# Designing a nanobody against a Crp/Fnr family regulator

The target is a Crp/Fnr family transcriptional regulator from a Hyphomicrobiaceae bacterium.

Target sequence: MNSNTQARFDILTYAAARHLPRITIGAGDKLFLKGETADAMYVVVSGTIEVLMFGRILERVGRGGIVGEMALIDGDARCAAALTECDTEVIAIARDTFLDMVREEPKLALAVLHVMAQRLRAATKAAASARHDCDHMEKS

Starting nanobody, numbered sequentially: EVQLVESGGGLVQAGESLRLSCAASGSSDSILRYGWYRQPPGKQREGVAAIDIDGDTHYAESVKGRFAISKANAKNTVYLQMNSLRPEDTAVYYCKVFTEDDLYWGQGTQVTVSS

Predicted structure:
Amino acid sequence: MNSNTQARFDILTYAAARHLPRITIGAGDKLFLKGETADAMYVVVSGTIEVLMFGRILERVGRGGIVGEMALIDGDARCAAALTECDTEVIAIARDTFLDMVREEPKLALAVLHVMAQRLRAATKAAASARHDCDHMEKS
Amino acid sequence: EVQLVESGGGLVQAGESLRLSCAASGSSDSILRYGWYRQPPGKQREGVAAIDIDGDTHYAESVKGRFAISKANAKNTVYLQMNSLRPEDTAVYYCKVFTEDDLYWGQGTQVTVSS
């Protein structure tokens, strides 16, 4: 069993094999904005996506990474903006397509969950650090 | 709606400095992030520098240590200080502003660095 060598399912290779829509975005432009209706998640083929909340970059997502998964999964509006740092190409995965892909290859769902878990841990650490820094800064 | 006015471009010799300015006017929307982009002759547009709402800065590797981005929040203005200019820095420079509503681009200002 190759669990260590396949701990991360290759989302990009799997998505690329399915002839899904591709989108090219020029440097400094938007993939989506906060509050938009979600109709797809995206896998980065080339370039870099900056995920922003309240004007701050939460994450830079390069080749093989995913963005926009949360709004697709929970059905809510986009919770962050996704802007391009450079010329960027992505594969779009609509909700129904994602469900079909998971039905065919359940490891895709685990891969998406792993990304979400990593992002949750990063967000929790950032919130704890911001509160701690505020306590120090208020001391005169 | 946000309107952007860039200034400060021009022709300089290699090794000299220029300072670009970009003033944002219009809507009272909060500006979340400023950026500078450039398009060299015959090439694709590329990112140069950005400054977020908290003042954190980001730079392209090719300009790191030579260029400095800064902002004056009271004036809704972003600056790009360009030191030790090289002929490779020749480009049209564009200001970009990210608000809660959308992205806005300036018209661009030409910077030409002669050897």

All structures and binding effects here are computed, and only experiments could confirm them.

## D101G and D102Q

Problem: What follows from replacing two CDR3 aspartates with glycine and glutamine?

Solution: Predicted affinity falls. Binder D101 only grazes target L33, but D102 forms a salt bridge with target K30, which neutral glutamine cannot reproduce. The mutant has no reliable pose, so its contacts are unknown. The starting sequence remains the working design.

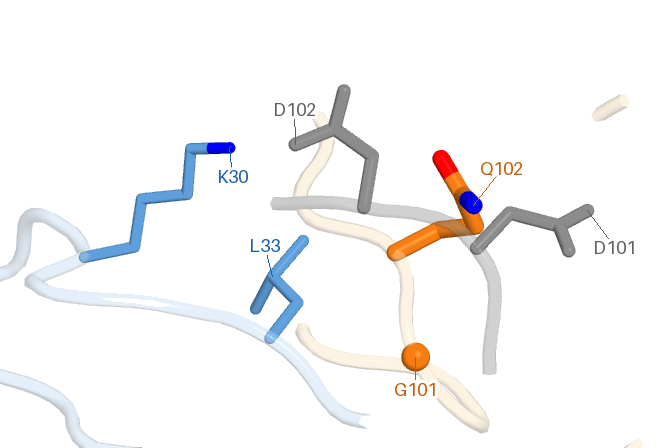
D101G and D102Q beside target K30 and L33, with old side chains gray, new ones orange and target residues blue. In every panel, a dashed line is a polar contact in that particular model; the discussion ignores those that don't recur across predictions.

## F98Y and D102L

Problem: How does CDR3 fare with tyrosine at 98 and leucine at 102?

Solution: Computed binding goes down. Binder F98 rests on a hydrophobic patch of target L33, L52, A81 and L83, and tyrosine keeps all but L33. L102 gives up the bridge to target K30 and merely brushes L33. Either loss could matter, and neither substitution stays.

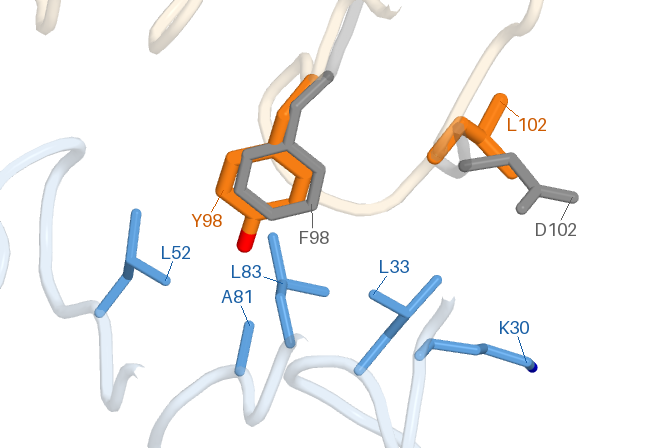
F98Y and D102L with target K30, L33, L52, A81 and L83.

## H58W and D101L

Problem: What do tryptophan in CDR2 and leucine in CDR3 do together?

Solution: Predicted affinity is lower, so both are dropped. Binder H58 skims target R60, whereas W58 lies against target A27, E85 and C86. Meanwhile, framework R45 loses its hydrogen bond to the target's A27 backbone and its salt bridge with D29, suggesting a shifted pose. L101, like the aspartate, scarcely reaches target L33.

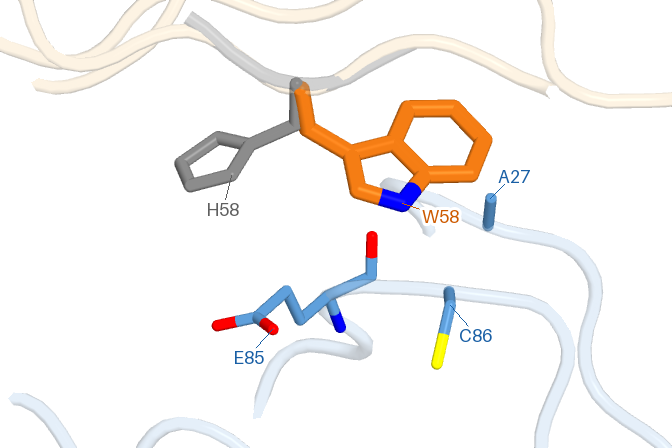
H58W with target A27, E85 and C86, the old binder overlaid on the new pose.

## K96Y and L103Y

Problem: What is the effect of tyrosines at both ends of CDR3?

Solution: Predicted affinity decreases, and the mutant is set aside. In the working design, K96 hydrogen-bonds to the backbone of target G28, and L103 sits against target D29, K30 and L83. Rigid rings may fit poorly here, but the new pose is too uncertain to tell.

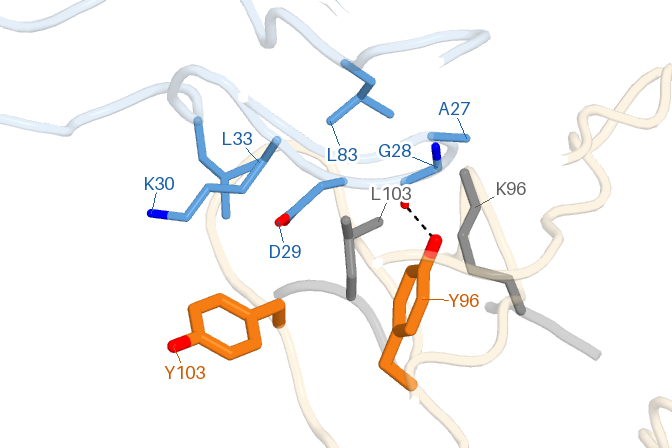
K96Y and L103Y with target A27, G28, D29, K30, L33 and L83.

## D52E and D102G

Problem: What if CDR2 takes a longer acid and CDR3 a glycine?

Solution: Computed binding goes down sharply. Binder D52 lightly touches target G55 and R56. Glycine at 102 removes the side chain that pairs with target K30 and may loosen the loop. Without a dependable pose the cause stays open, and both are discarded.

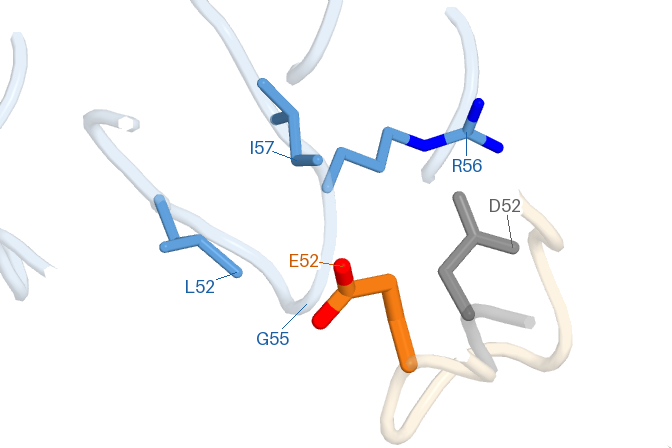
D52E with target L52, G55, R56 and I57.

## D52H and F98N

Problem: How do histidine in CDR2 and asparagine in CDR3 compare with the working design?

Solution: Predicted affinity is far lower, and neither is kept. Polar asparagine is plausibly a poor partner for the target's L33, L52, A81 and L83 patch. However, binder position 52 also loses its charge, and no trustworthy pose emerges.

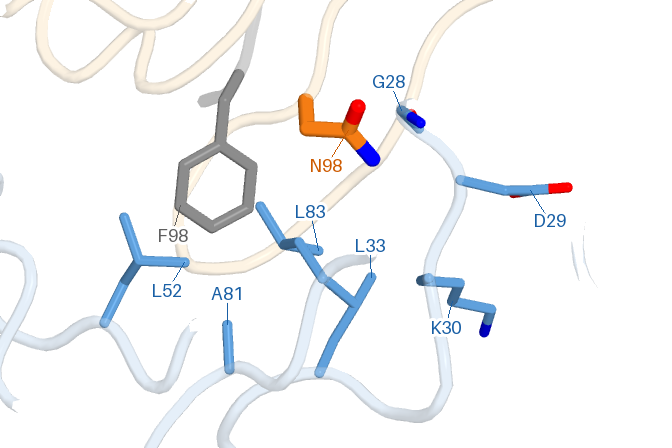
F98N with target G28, D29, K30, L33, L52, A81 and L83.

## D56E and F98L

Problem: What comes of glutamate at 56 in CDR2 and leucine at 98 in CDR3?

Solution: Predicted affinity rises greatly, and this mutant becomes the working design. Neither acid at 56 holds a steady contact, and L98 touches target L33, L52 and L83 only lightly. Binder R33 gains a hydrogen bond to the target's G55 backbone, leaving both its salt bridge with target E50 and the like charge of R60. The smaller leucine may let the nanobody settle differently, though its effect is not separated from that of D56E.

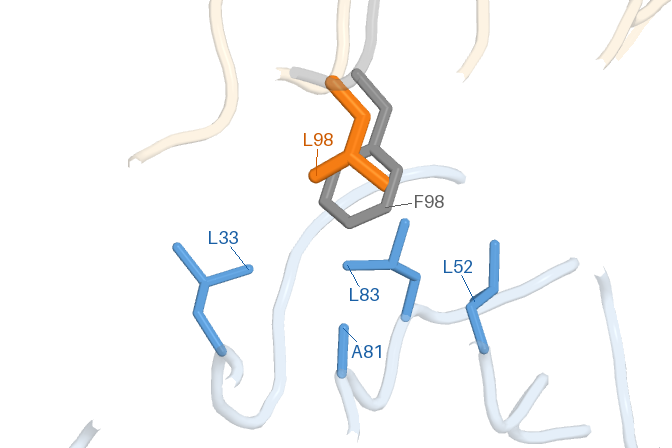
F98L with target L33, L52, A81 and L83.

## L32V and R33S

Problem: What happens when neighboring CDR1 side chains shrink?

Solution: Predicted affinity falls. V32 retains target G55 but loses F54. Binder R33 lies along target L52 and I57 and bonds to the G55 backbone, while serine makes no lasting contact, probably for lack of reach. Binder L98 now packs against target L83, but the working design stands.

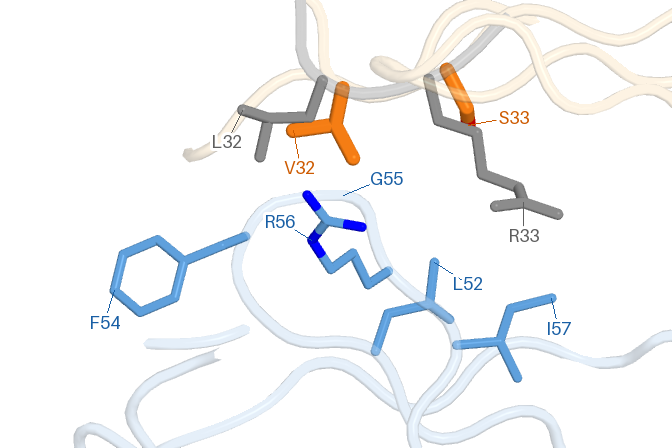
L32V and R33S with target L52, F54, G55, R56 and I57.

## L32E and D101T

Problem: How does the nanobody respond to glutamate in CDR1 and threonine in CDR3?

Solution: Predicted affinity increases, and both join the working design. Like leucine, E32 packs against target F54, and it adds a hydrogen bond to the G55 backbone. T101 only brushes target L33 and K34, but its neighbors rearrange: binder E100 pairs with K34, L98 meets L83, and L103 reaches L33. Binder D102 loses its bridge to target K30, so that bridge appears dispensable here. Either substitution could drive the gain.

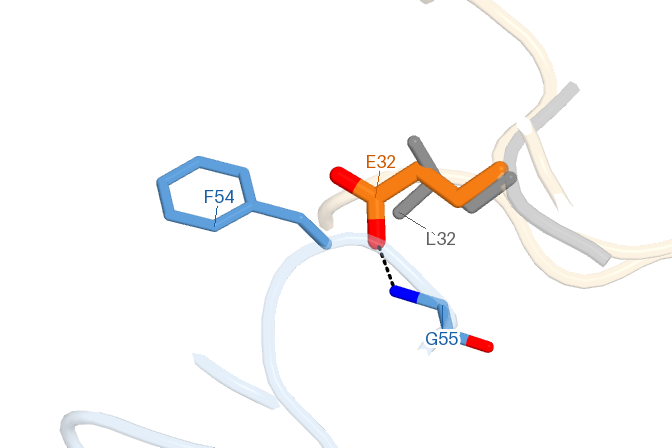
L32E with target F54 and G55.

## E100R and L103I

Problem: What do a charge reversal and a leucine isomer do in CDR3?

Solution: Computed binding goes down, and both are rejected. R100 loses the salt bridge to target K34, as expected between positive side chains. I103 keeps target D29 and L83 but loses K30 and L33, perhaps because it branches closer to the backbone.

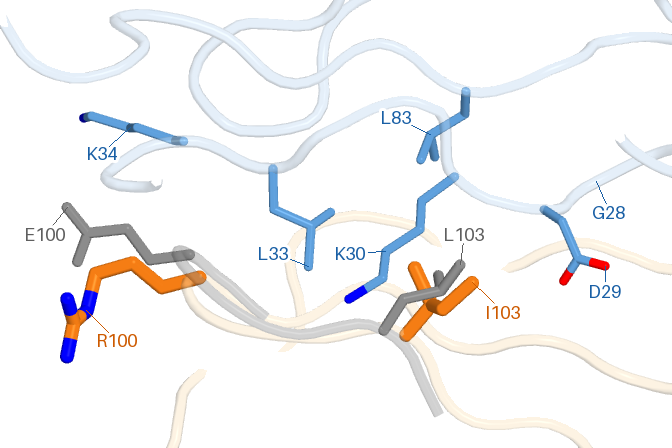
E100R and L103I with target G28, D29, K30, L33, K34 and L83.

## I53E and L103R

Problem: What results from charging two hydrophobic positions, in CDR2 and CDR3?

Solution: Predicted affinity decreases, leaving the working design unchanged. Either residue at 53 just grazes target F54. R103 forms a salt bridge with target D29 and keeps K30, but leaves L33 and L83. Binder D102 picks up L33, while L98 loses L83 and W105 loses its hydrogen bond to D29. The new bridge seems insufficient to repay these losses.

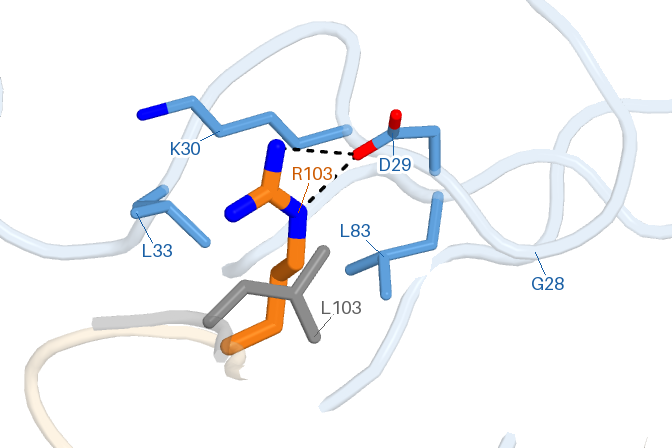
L103R with target G28, D29, K30, L33 and L83.

## E100W and D102M

Problem: How does CDR3 fare when two acids become hydrophobic?

Solution: Predicted affinity is lower, and neither carries forward. W100 trades the salt bridge with target K34 for packing against K34 and F54. M102, like aspartate, hardly touches target L33, and binder L103 slips off target L83. The added packing apparently does not compensate.

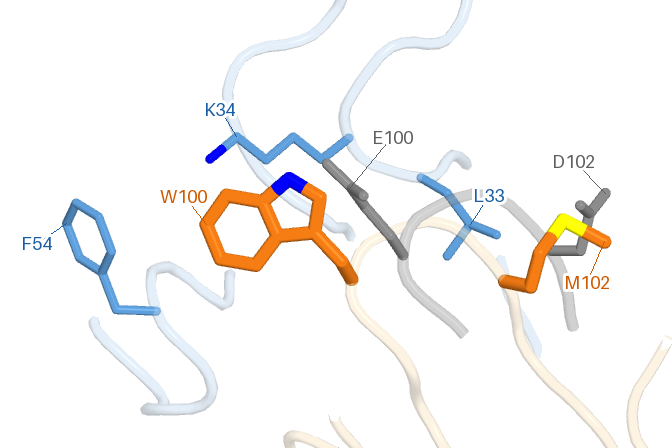
E100W and D102M with target L33, K34 and F54.

## S30P and H58E

Problem: What is the effect of proline in CDR1 and glutamate in CDR2?

Solution: Computed binding goes up, and the working design takes both. Binder H58 has no steady contact, whereas E58 forms a salt bridge with target R60, which may outweigh repulsion from nearby target E50. Position 30 holds no stable contact either way, though proline could stiffen the loop and share the credit.

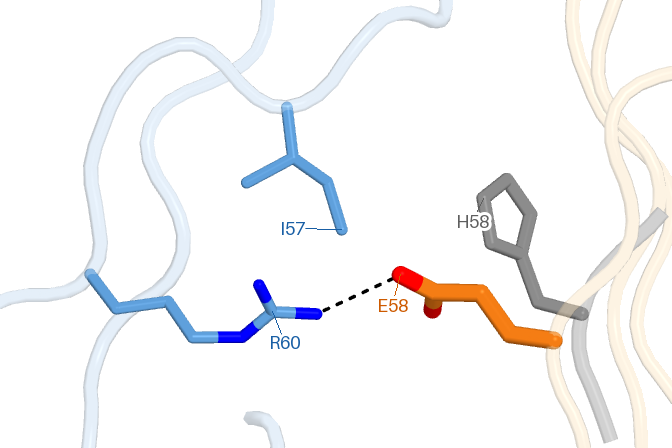
H58E with target I57 and R60.

## K96R and L98R

Problem: What follows from placing two arginines in CDR3?

Solution: Predicted affinity falls steeply, and both are discarded. Binder K96 bonds to the target's G28 backbone, and L98 packs against target L83. Burying a charge on that hydrophobic patch is probably costly, but with no reliable pose, K96R cannot be excluded as a cause.

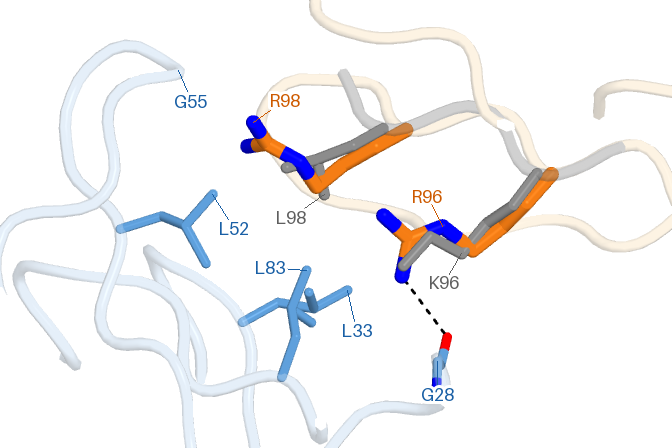
K96R and L98R with target G28, L33, L52, G55 and L83.

## I53V and D54N

Problem: What happens with valine and asparagine side by side in CDR2?

Solution: Predicted affinity is about the same, so the working design stays. V53 still grazes target F54. N54 loses the salt bridge to target R56, but binder E56 takes it over, which may explain the unchanged result.

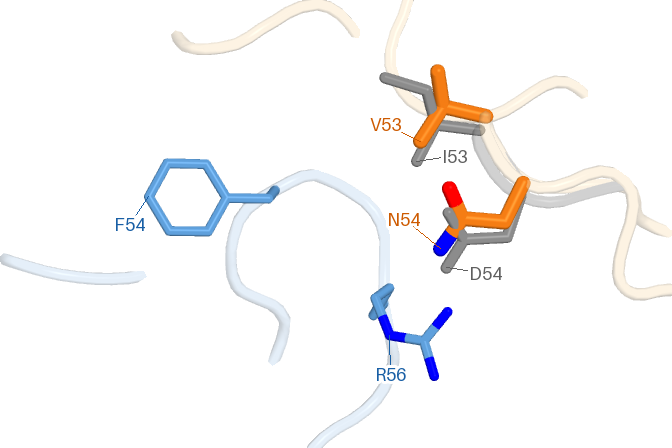
I53V and D54N with target F54 and R56.

## The final design

The best design carries S30P, L32E, D56E, H58E, F98L and D101T. Its modelled interface is confident, and its predicted affinity is far higher than at the start.

Final sequence: EVQLVESGGGLVQAGESLRLSCAASGSSDPIERYGWYRQPPGKQREGVAAIDIDGETEYAESVKGRFAISKANAKNTVYLQMNSLRPEDTAVYYCKVLTETDLYWGQGTQVTVSS

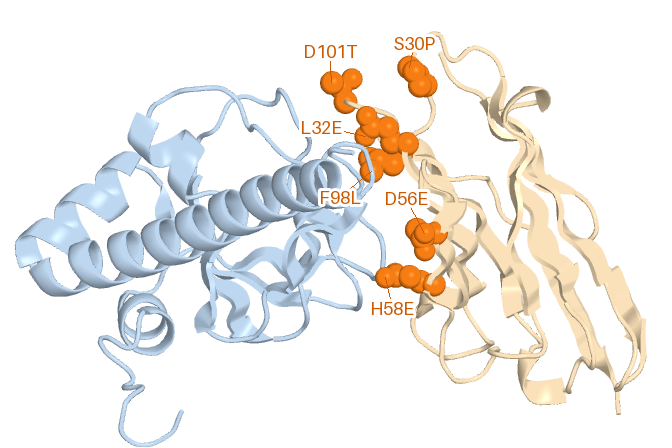
The final complex, target pale blue and binder pale orange, with side chains that differ from the start as orange spheres.

## What this target wants

Because substitutions come in pairs, individual preferences are inferences. The predictions favor leucines at binder 98 and 103, covering the target's hydrophobic patch around L33 and L83. They favor acids facing its positive residues: binder E100 at K34, E58 at R60, and an acid at 54 or 56 for R56.

The target's backbone offers further anchors. Binder E32 and R33 hydrogen-bond to G55 while packing on F54 and I57, respectively. Binder K96 bonds to G28, and framework R45 and W105 hold the A27 to D29 loop.

The predictions argue against shortening binder 32 and 33, putting asparagine or arginine at 98, and replacing K96, E100 or L103. Mutants replacing D102 also fare worse, even after its salt bridge is gone. New contacts deserve caution when they cost these existing ones.